A helix that mixes leucine, methionine and alanine with acidic and polar residues sets a binder two tasks at once: it must cover nonpolar surface without leaving the neighbouring polar groups stripped of water and unpaired. The site considered here poses this problem. It belongs to a Verrucomicrobiota protein, the cytotoxic translational repressor of a toxin-antitoxin stability system, and the binder is a 120-residue nanobody. No affinity has been measured: all structures and outcomes below are computed predictions.

Target sequence: MFQLTFSDQSMKALNGLDQLDQLAMMDAFAHLTAESLKNLDGSRLGTVSQKGQRMYRLRAKDYRIYFEVTGSILFARYILAPHSLKDFLVRSHLPLNEDFLEEEEPSFWNYLESLRKE

Starting nanobody: QVQLQESGGGLVQAGGSLRLSCAASGRIDDSFSLAWFRQTPGKEREFVAAIVWLSGTTLYADSVKGRLTISRGNAKNTVSLQMNVLKPDDTAVYYCAAIRFTDTGYDEYWGQGTQVTVSS

The two are predicted to dock like this:
């Protein structure tokens, strides 16, 4: 069982959701195991990386959570709303299939970093 | 396929306490979260508290933090809501819900509700 922690951005995003969506997030994290992280469920779990930095991506309902794991601690660095991901892809002229983001995409990594201001 | 039965409601004076219980039966497992909602006449159903069954993680509405506590009950497949320092505006029908999130949405099952009335 992982211990869940949040960045300023992810805490603010979480607190801005209605309670059912908050519950969905917590349910999704509760179902993560060390085995699921090792075997990566391609439909729900993926990764993003940039210059040797790497985060996991978890799908929870329409949301995406980007997080890091250190030992038994899960650190949710970013929470991305569904319309925000679609808007980024359209504005950046990228494919709407987010799976390609598992390869290095500097514009997406920069976009995630920009969420810290929100 | 999932049945929920609330109990423990009643009449209590302001400042008092009540303990609500919800027993779940049928095909319930660790994939469900259990929650309490409440509703006053003429208003929409309001979230009160939830517990993720698998992890024990809890979530509370701001209006009830510090006064209400959701926990697993002593009996199998039960959840409790301990209600302390009750106020007249806590008067409502309290509903137990079982919620399972899916890839496309969620399944939800509701109890019949139990009346809580807080007199001044």
């Amino acid at each position: 069982m992982f211990q869940l922690t949040f960045s300023d951005q992810s805490m603010k995003a979480l607190n801005g959701l209605d309670q059912l969506d908050q519950l969905a997030m917590m349910d999704a994290f509760a179902h993560l195991t060390a085995e699921s992280l090792k075997n990566l469920d391609g439909s729900r779990l993926g990764t993003v990386s940039q210059k040797g930095q790497r985060m996991y991506r978890l799908r929870a309902k329409d949301y995406r959570i980007y997080f890091e794991v250190t030992g038994s601690i899960l650190f949710a660095r970013y929470i991305l709303a569904p319309h925000s991901l679609k808007d980024f892809l359209v504005r950046s002229h990228l494919p709407l299939n987010e799976d390609f983001l598992e390869e290095e995409e500097p514009s997406f990594w920069n976009y995630l970093e920009s969420l810290r201001k929100e | 396929q999932v049945q929920l039965q609330e109990s423990g409601g009643g009449l209590v004076q302001a400042g008092g306490s009540l303990r609500l219980s919800c027993a779940a039966s049928g095909r319930i497992d660790d994939s469900f979260s259990l929650a309490w909602f409440r509703q006053t006449p003429g208003k929409e159903r309001e979230f009160v508290a939830a517990i993720v069954w698998l992890s024990g993680t809890t979530l509370y509405a701001d209006s009830v933090k510090g006064r209400l506590t959701i926990s697993r009950g002593n009996a199998k497949n039960t959840v409790s809501l301990q209600m302390n320092v009750l106020k007249p505006d806590d008067t409502a029908v309290y509903y137990c819900a079982a919620i399972r999130f899916t890839d496309t949405g969620y399944d939800e099952y509701w109890g019949q509700g139990t009346q809580v009335t807080v007199s001044s």

Numbering runs sequentially along each chain and follows no antibody scheme. In the starting model, the nanobody lies against the target's helical stretch from Q19 to H31. It contributes S33 from CDR1, F47 from the framework, A50, V52, L54, S55, T57 and L59 from CDR2, and F101 and Y106 from CDR3. Every mutation is in the nanobody, and each variant is compared with its parent, the best design up to that point.

## D30->N/L59->I

The variant D30->N/L59->I is expected to bind about as well as the starting design, which remains the parent. In CDR1, D30 only grazes target H31, and N30 has no steady partner. In CDR2, I59 keeps the leucine's contacts with target Q19, Q22 and L23 and adds M26, with no evident net benefit.

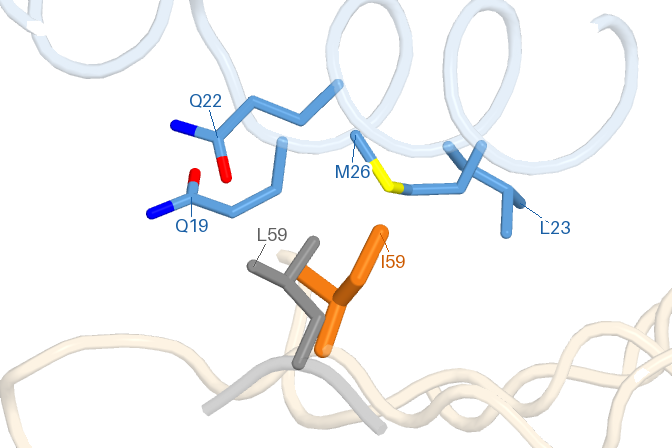
L59->I beside target Q19, Q22, L23 and M26, with the old side chain gray, the new one orange and target residues blue. In every panel, a dashed line is a polar contact in that particular model; a bond that most other predictions lack is treated as absent in the text.

## S33->N

S33->N is expected to give a stronger binder and becomes the parent. Like the serine, N33 rests against target L23, but it also forms a hydrogen bond with target D27. The longer amide side chain can donate to a carboxylate that the serine does not engage, which probably explains the gain from this single mutation.

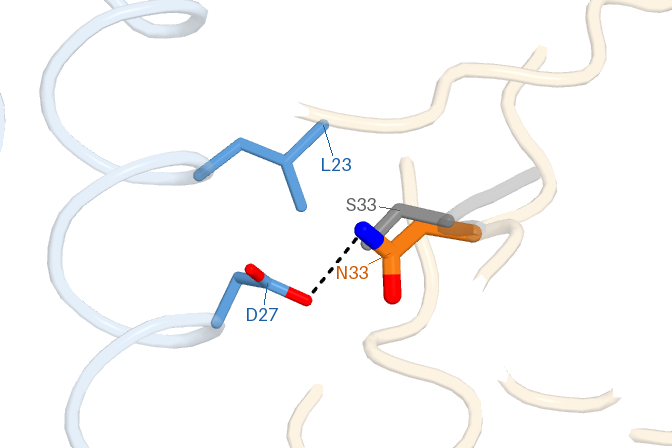
S33->N with target L23 and D27.

## L54->I/F101->L

With L54->I/F101->L, a weaker binder is expected, and neither mutation is kept. I54 still covers target A30 and H31. In CDR3, F101 spans target L20, L23, A24 and D27, whereas L101 retains A24 and turns toward A60 and K61. New hydrogen bonds from binder Y106 to target D21 and the L20 backbone do not rescue the variant. Either mutation could be responsible.

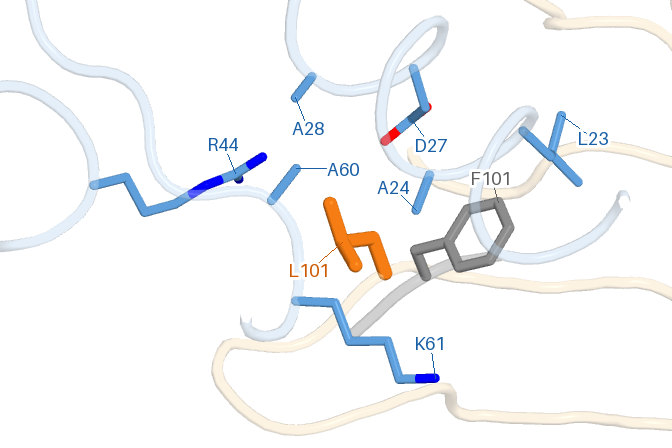
F101->L among target L23, A24, D27, A28, R44, A60 and K61.

## V52->I/F101->L

V52->I/F101->L is expected to be a much weaker binder and is discarded. I52 adds target L23 to the valine's contact with M26, and binder I99 also settles against L23, but L101 leaves the helix and touches only target K61. This variant shares its parent and F101->L with the preceding one, so in that background isoleucine appears less acceptable at 52 than at 54, perhaps because space is tight.

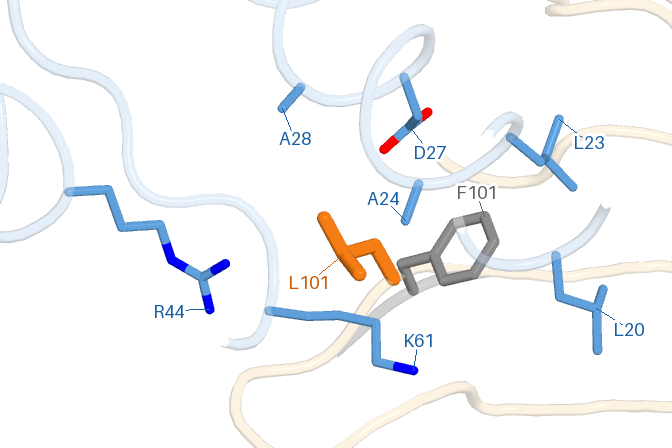
F101->L with target L20, L23, A24, D27, A28, R44 and K61.

## L59->V

No appreciable change in binding is expected from L59->V, and the parent stands. The leucine here contacts target Q22 and L23, while the valine contacts Q19 and L23. Taken with the earlier isoleucine, this suggests that position 59 accepts aliphatic side chains of several shapes, all of which reach L23.

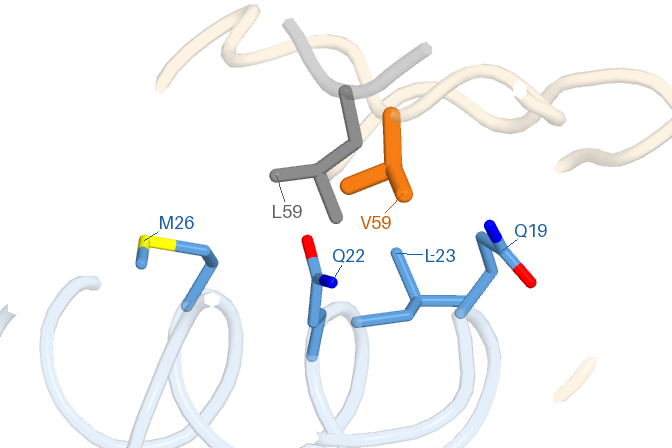
L59->V near target Q19, Q22, L23 and M26.

## A50->Q/S55->Y

A far weaker binder is expected from A50->Q/S55->Y, so the parent is retained. In the parent, A50 sits against target L23 and S55 against target M1. The variant has no reliably placed complex, so its contacts cannot be read. Glutamine may crowd the leucine where only a methyl group stood, although the bulky tyrosine could also contribute.

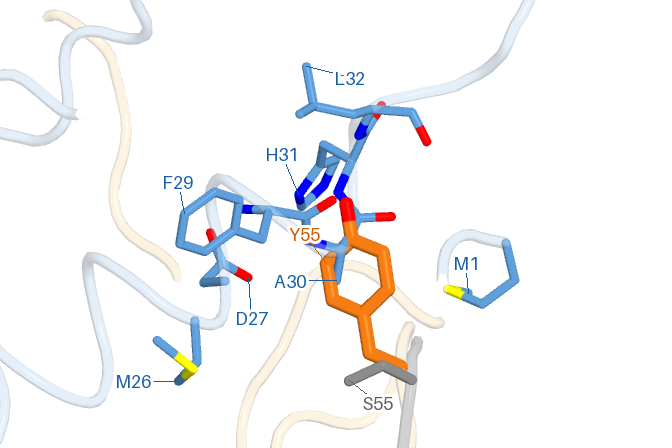
S55->Y, laid onto the parent's pose, with target M1, M26, D27, F29, A30, H31 and L32.

## V52->K/F101->E

The mutations V52->K/F101->E are expected to make a weaker binder and are not adopted. The modelled nanobody docks differently: K52 lies against target W109 instead of M26, and E101 merely brushes target S107 and F108, having left L20, L23, A24 and D27. Charges are costly to bury, which may be why the original arrangement is abandoned.

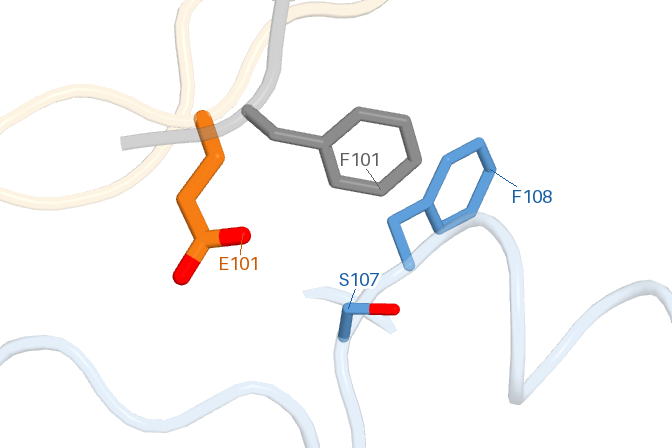
F101->E with target S107 and F108, the parent laid onto the new pose.

## A50->R/I99->G

A50->R/I99->G is expected to bind far more weakly and is set aside. No dependable binding arrangement emerges. Arginine brings length and charge to the place where A50 meets target L23, while glycine removes the light contact of I99 with target L20 and L23 and may loosen CDR3. The two effects cannot be separated.

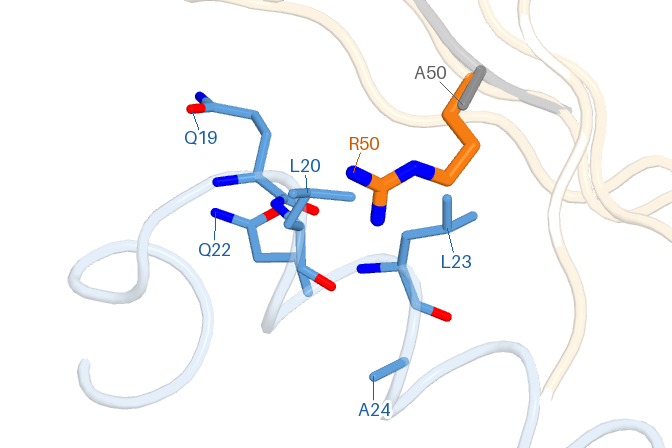
A50->R, laid onto the parent's pose, with target Q19, L20, Q22, L23 and A24.

## W53->M/T57->Y

The variant W53->M/T57->Y is expected to be a stronger binder, and both CDR2 mutations join S33->N in the new parent. Neither W53 nor M53 has a lasting target contact, and Y57 lies against target M26 just as T57 does. An aromatic ring offers methionine a broader surface, which could help, but the unchanged partners do not reveal which mutation matters.

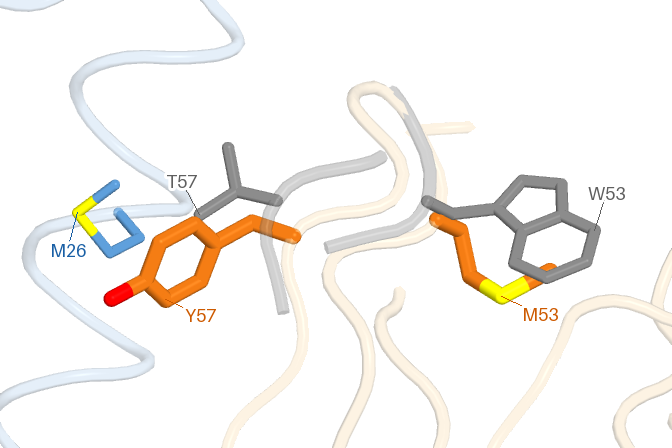
T57->Y and W53->M with target M26.

## N33->I/L54->P

For N33->I/L54->P, the expectation is a much weaker binder, and the parent is unchanged. The complex can no longer be modelled with confidence. Isoleucine cannot make the hydrogen bond that N33 donates to target D27. Proline replaces the leucine covering target A30 and H31 and constrains the CDR2 backbone, so both mutations are plausible causes.

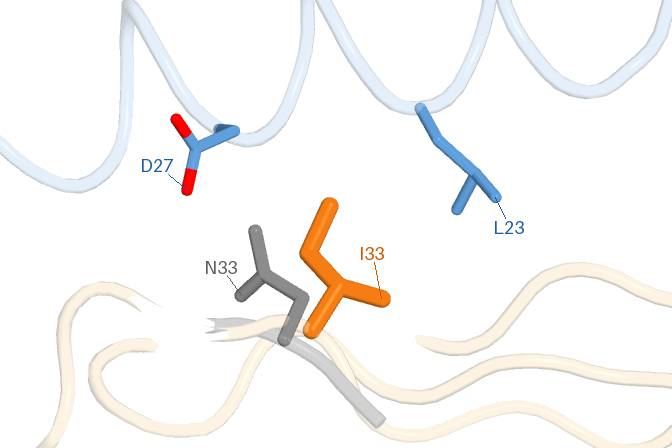
N33->I with target L23 and D27.

## S31->K/V52->S

S31->K/V52->S is expected to weaken binding and is dropped. S31 skims target H31, and K31 only skims D27 and H31. V52 fits against target M26 and D27, whereas S52 barely reaches M26 and A30. The loop's contacts shift: binder L54 loses target A30, S55 picks it up, and Y57 meets target M1 and hydrogen-bonds to the F2 backbone. Thinner nonpolar cover over M26 may outweigh these additions.

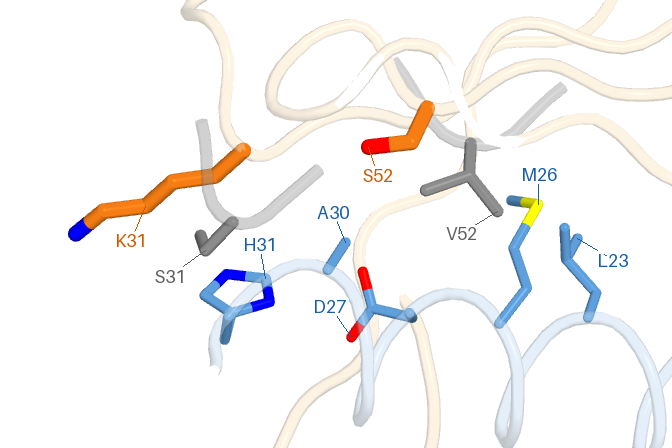
V52->S and S31->K with target L23, M26, D27, A30 and H31.

## S31->D/L54->D

A much weaker binder is expected with S31->D/L54->D, and it does not replace the parent. D31 turns a glancing contact with target H31 into a hydrogen bond. D54, however, only grazes target M1, A30 and H31, where the leucine lies firmly on the latter two. The lost packing probably costs more than the bond returns, and added negative charge may also suit this acidic helix poorly.

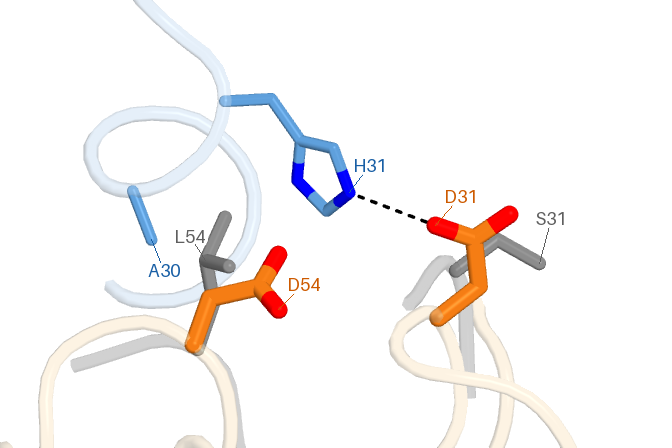
L54->D and S31->D with target A30 and H31.

## A50->K/S55->G

A50->K/S55->G is expected to be a far weaker binder and is rejected. No credible pose is found. Glycine removes the side chain that touches target M1, and lysine puts a long, charged group where A50 faces target L23. The resemblance to the glutamine and arginine variants points toward position 50, although each carries another mutation.

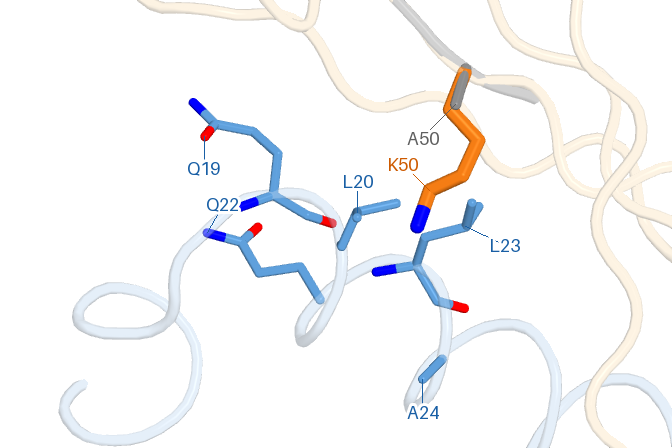
A50->K, laid onto the parent's pose, with target Q19, L20, Q22, L23 and A24.

## L34->F/Y106->V

With L34->F/Y106->V, expected binding is essentially level with that of the parent, which stays. Position 34 in CDR1 has no steady target contact with either side chain. Y106 rests on target L20, while V106 just reaches target K61. The tyrosine's contact therefore seems dispensable, unless F34 compensates indirectly.

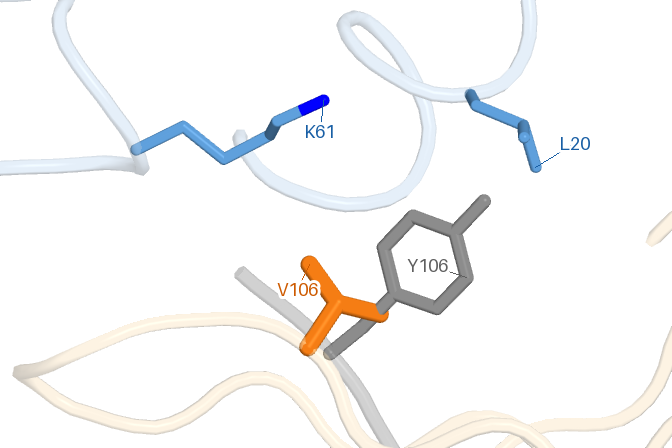
Y106->V with target L20 and K61.

## S55->F/T102->N

S55->F/T102->N is expected to yield a weaker binder and is not carried forward. F55 keeps the serine's contact with target M1 and adds A30, but binder V52 loses target D27. In CDR3, N102 gives up the threonine's faint contact with target R44. The large ring may displace CDR2, though the contacts do not settle the cause.

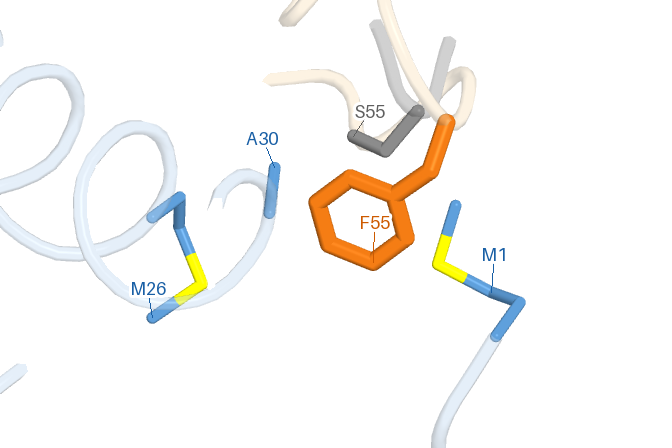
S55->F with target M1, M26 and A30.

## I51->V/F101->A

The pair I51->V/F101->A is expected to produce a stronger binder, and both mutations enter the parent. Position 51 hardly touches target L23 before or after. F101 contacts target L23, A24, D27 and K61, of which A101 keeps only K61. Meanwhile, binder F37 and I99 close on target L20, and the backbones of binder D103 and target D62 form a hydrogen bond. Alanine may leave CDR3 room to settle in a way that leucine and glutamate do not, but its effect is not isolated from that of V51.

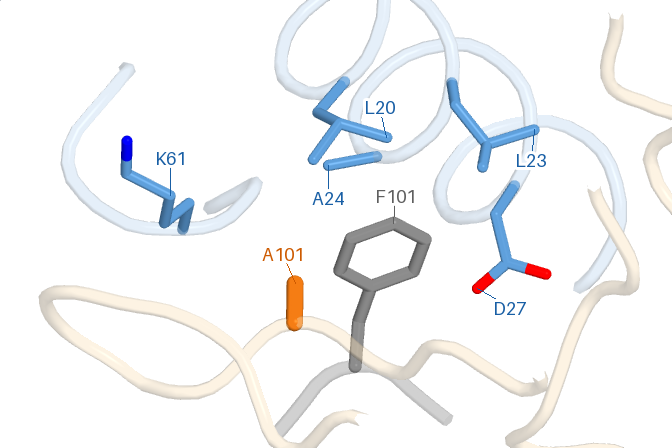
F101->A with target L20, L23, A24, D27 and K61.

## Y106->D

Y106->D is expected to be neither a stronger nor a weaker binder, so the tyrosine stays. In this parent, Y106 lies against target L20 and K61 and hydrogen-bonds to D21 and to the backbone at L20 and D21. D106 loses those bonds but keeps L20 and forms a salt bridge with K61, while binder A101 gains target A24. The exchanges appear to cancel.

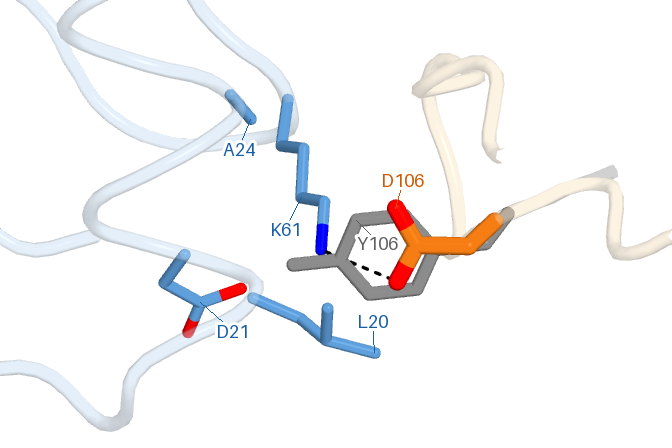
Y106->D with target L20, D21, A24 and K61.

## D103->S

Binding is expected to be about the same with D103->S, and the parent is kept. Both aspartate and serine at this CDR3 position hydrogen-bond to target D62. The bond joins main-chain atoms on both sides, which probably explains why the side chain makes so little difference.

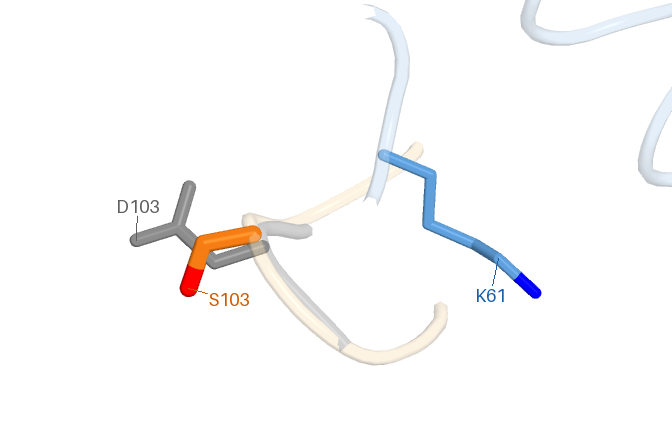
D103->S with target K61.

## N33->I/A50->L

N33->I/A50->L is expected to be a much weaker binder and is not retained. Its position on the target cannot be established. In the parent, both residues contact target L23, and N33 also touches and hydrogen-bonds to D27. Isoleucine forfeits that bond, and leucine, although nonpolar, may be too large for the space that alanine fills.

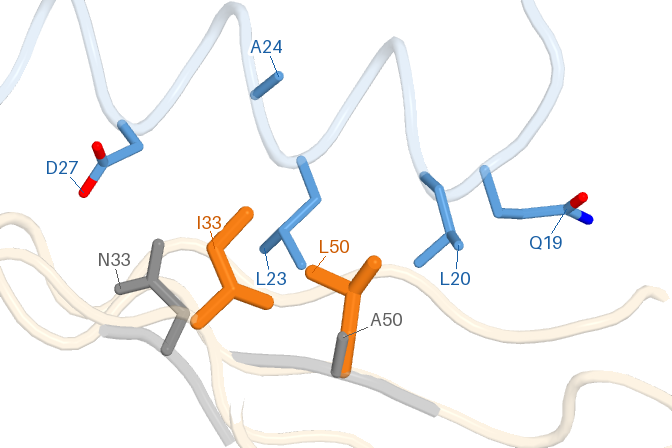
N33->I and A50->L, laid onto the parent's pose, with target Q19, L20, L23, A24 and D27.

## What the predictions favor

The best design overall carries S33->N/I51->V/W53->M/T57->Y/F101->A. It is expected to be a much stronger binder than the starting nanobody, and its interface is modelled with confidence.

Final nanobody: QVQLQESGGGLVQAGGSLRLSCAASGRIDDSFNLAWFRQTPGKEREFVAAVVMLSGYTLYADSVKGRLTISRGNAKNTVSLQMNVLKPDDTAVYYCAAIRATDTGYDEYWGQGTQVTVSS

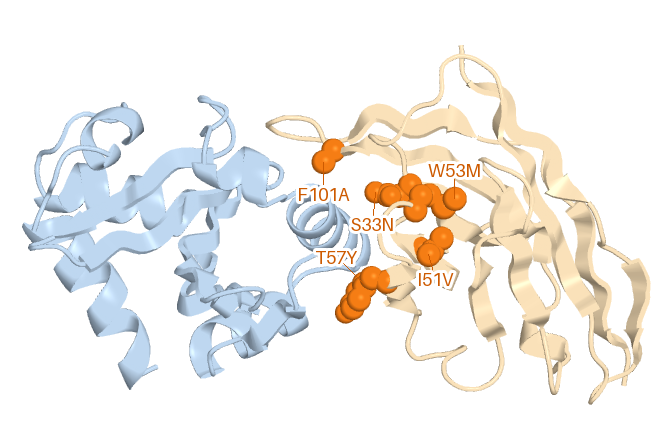
The final complex, with the target pale blue, the binder pale orange and side chains that differ from the start as orange spheres.

The predictions favor close nonpolar cover along the target helix. Binder F37, F47 and I99 gather around target L20, A50 and L59 meet target L23, V52 and Y57 cover target M26, and L54 lies over target A30 and H31. Within this surface, target D27 is well served by a hydrogen-bond donor: N33 is the only improvement traced to a single mutation. CDR3 extends the interface to target K61 and D62 through a small A101 and the backbone of D103.

There is latitude at binder position 59, which accepts leucine, isoleucine or valine, at 103, which accepts serine, and at 106, where tyrosine, valine and aspartate fare similarly. Elsewhere the models argue against enlarging A50, making position 33 purely hydrophobic, or replacing V52, L54 or S55 with the residues tried, especially charged ones at 52 and 54. These cautions rest on paired mutations, so they describe recurring patterns and leave individual causes open. Added bulk or contact alone does not predict stronger binding here; the favored binder keeps small side chains at 50 and 101, nonpolar ones over target L20, M26 and A30, and an amide beside target D27.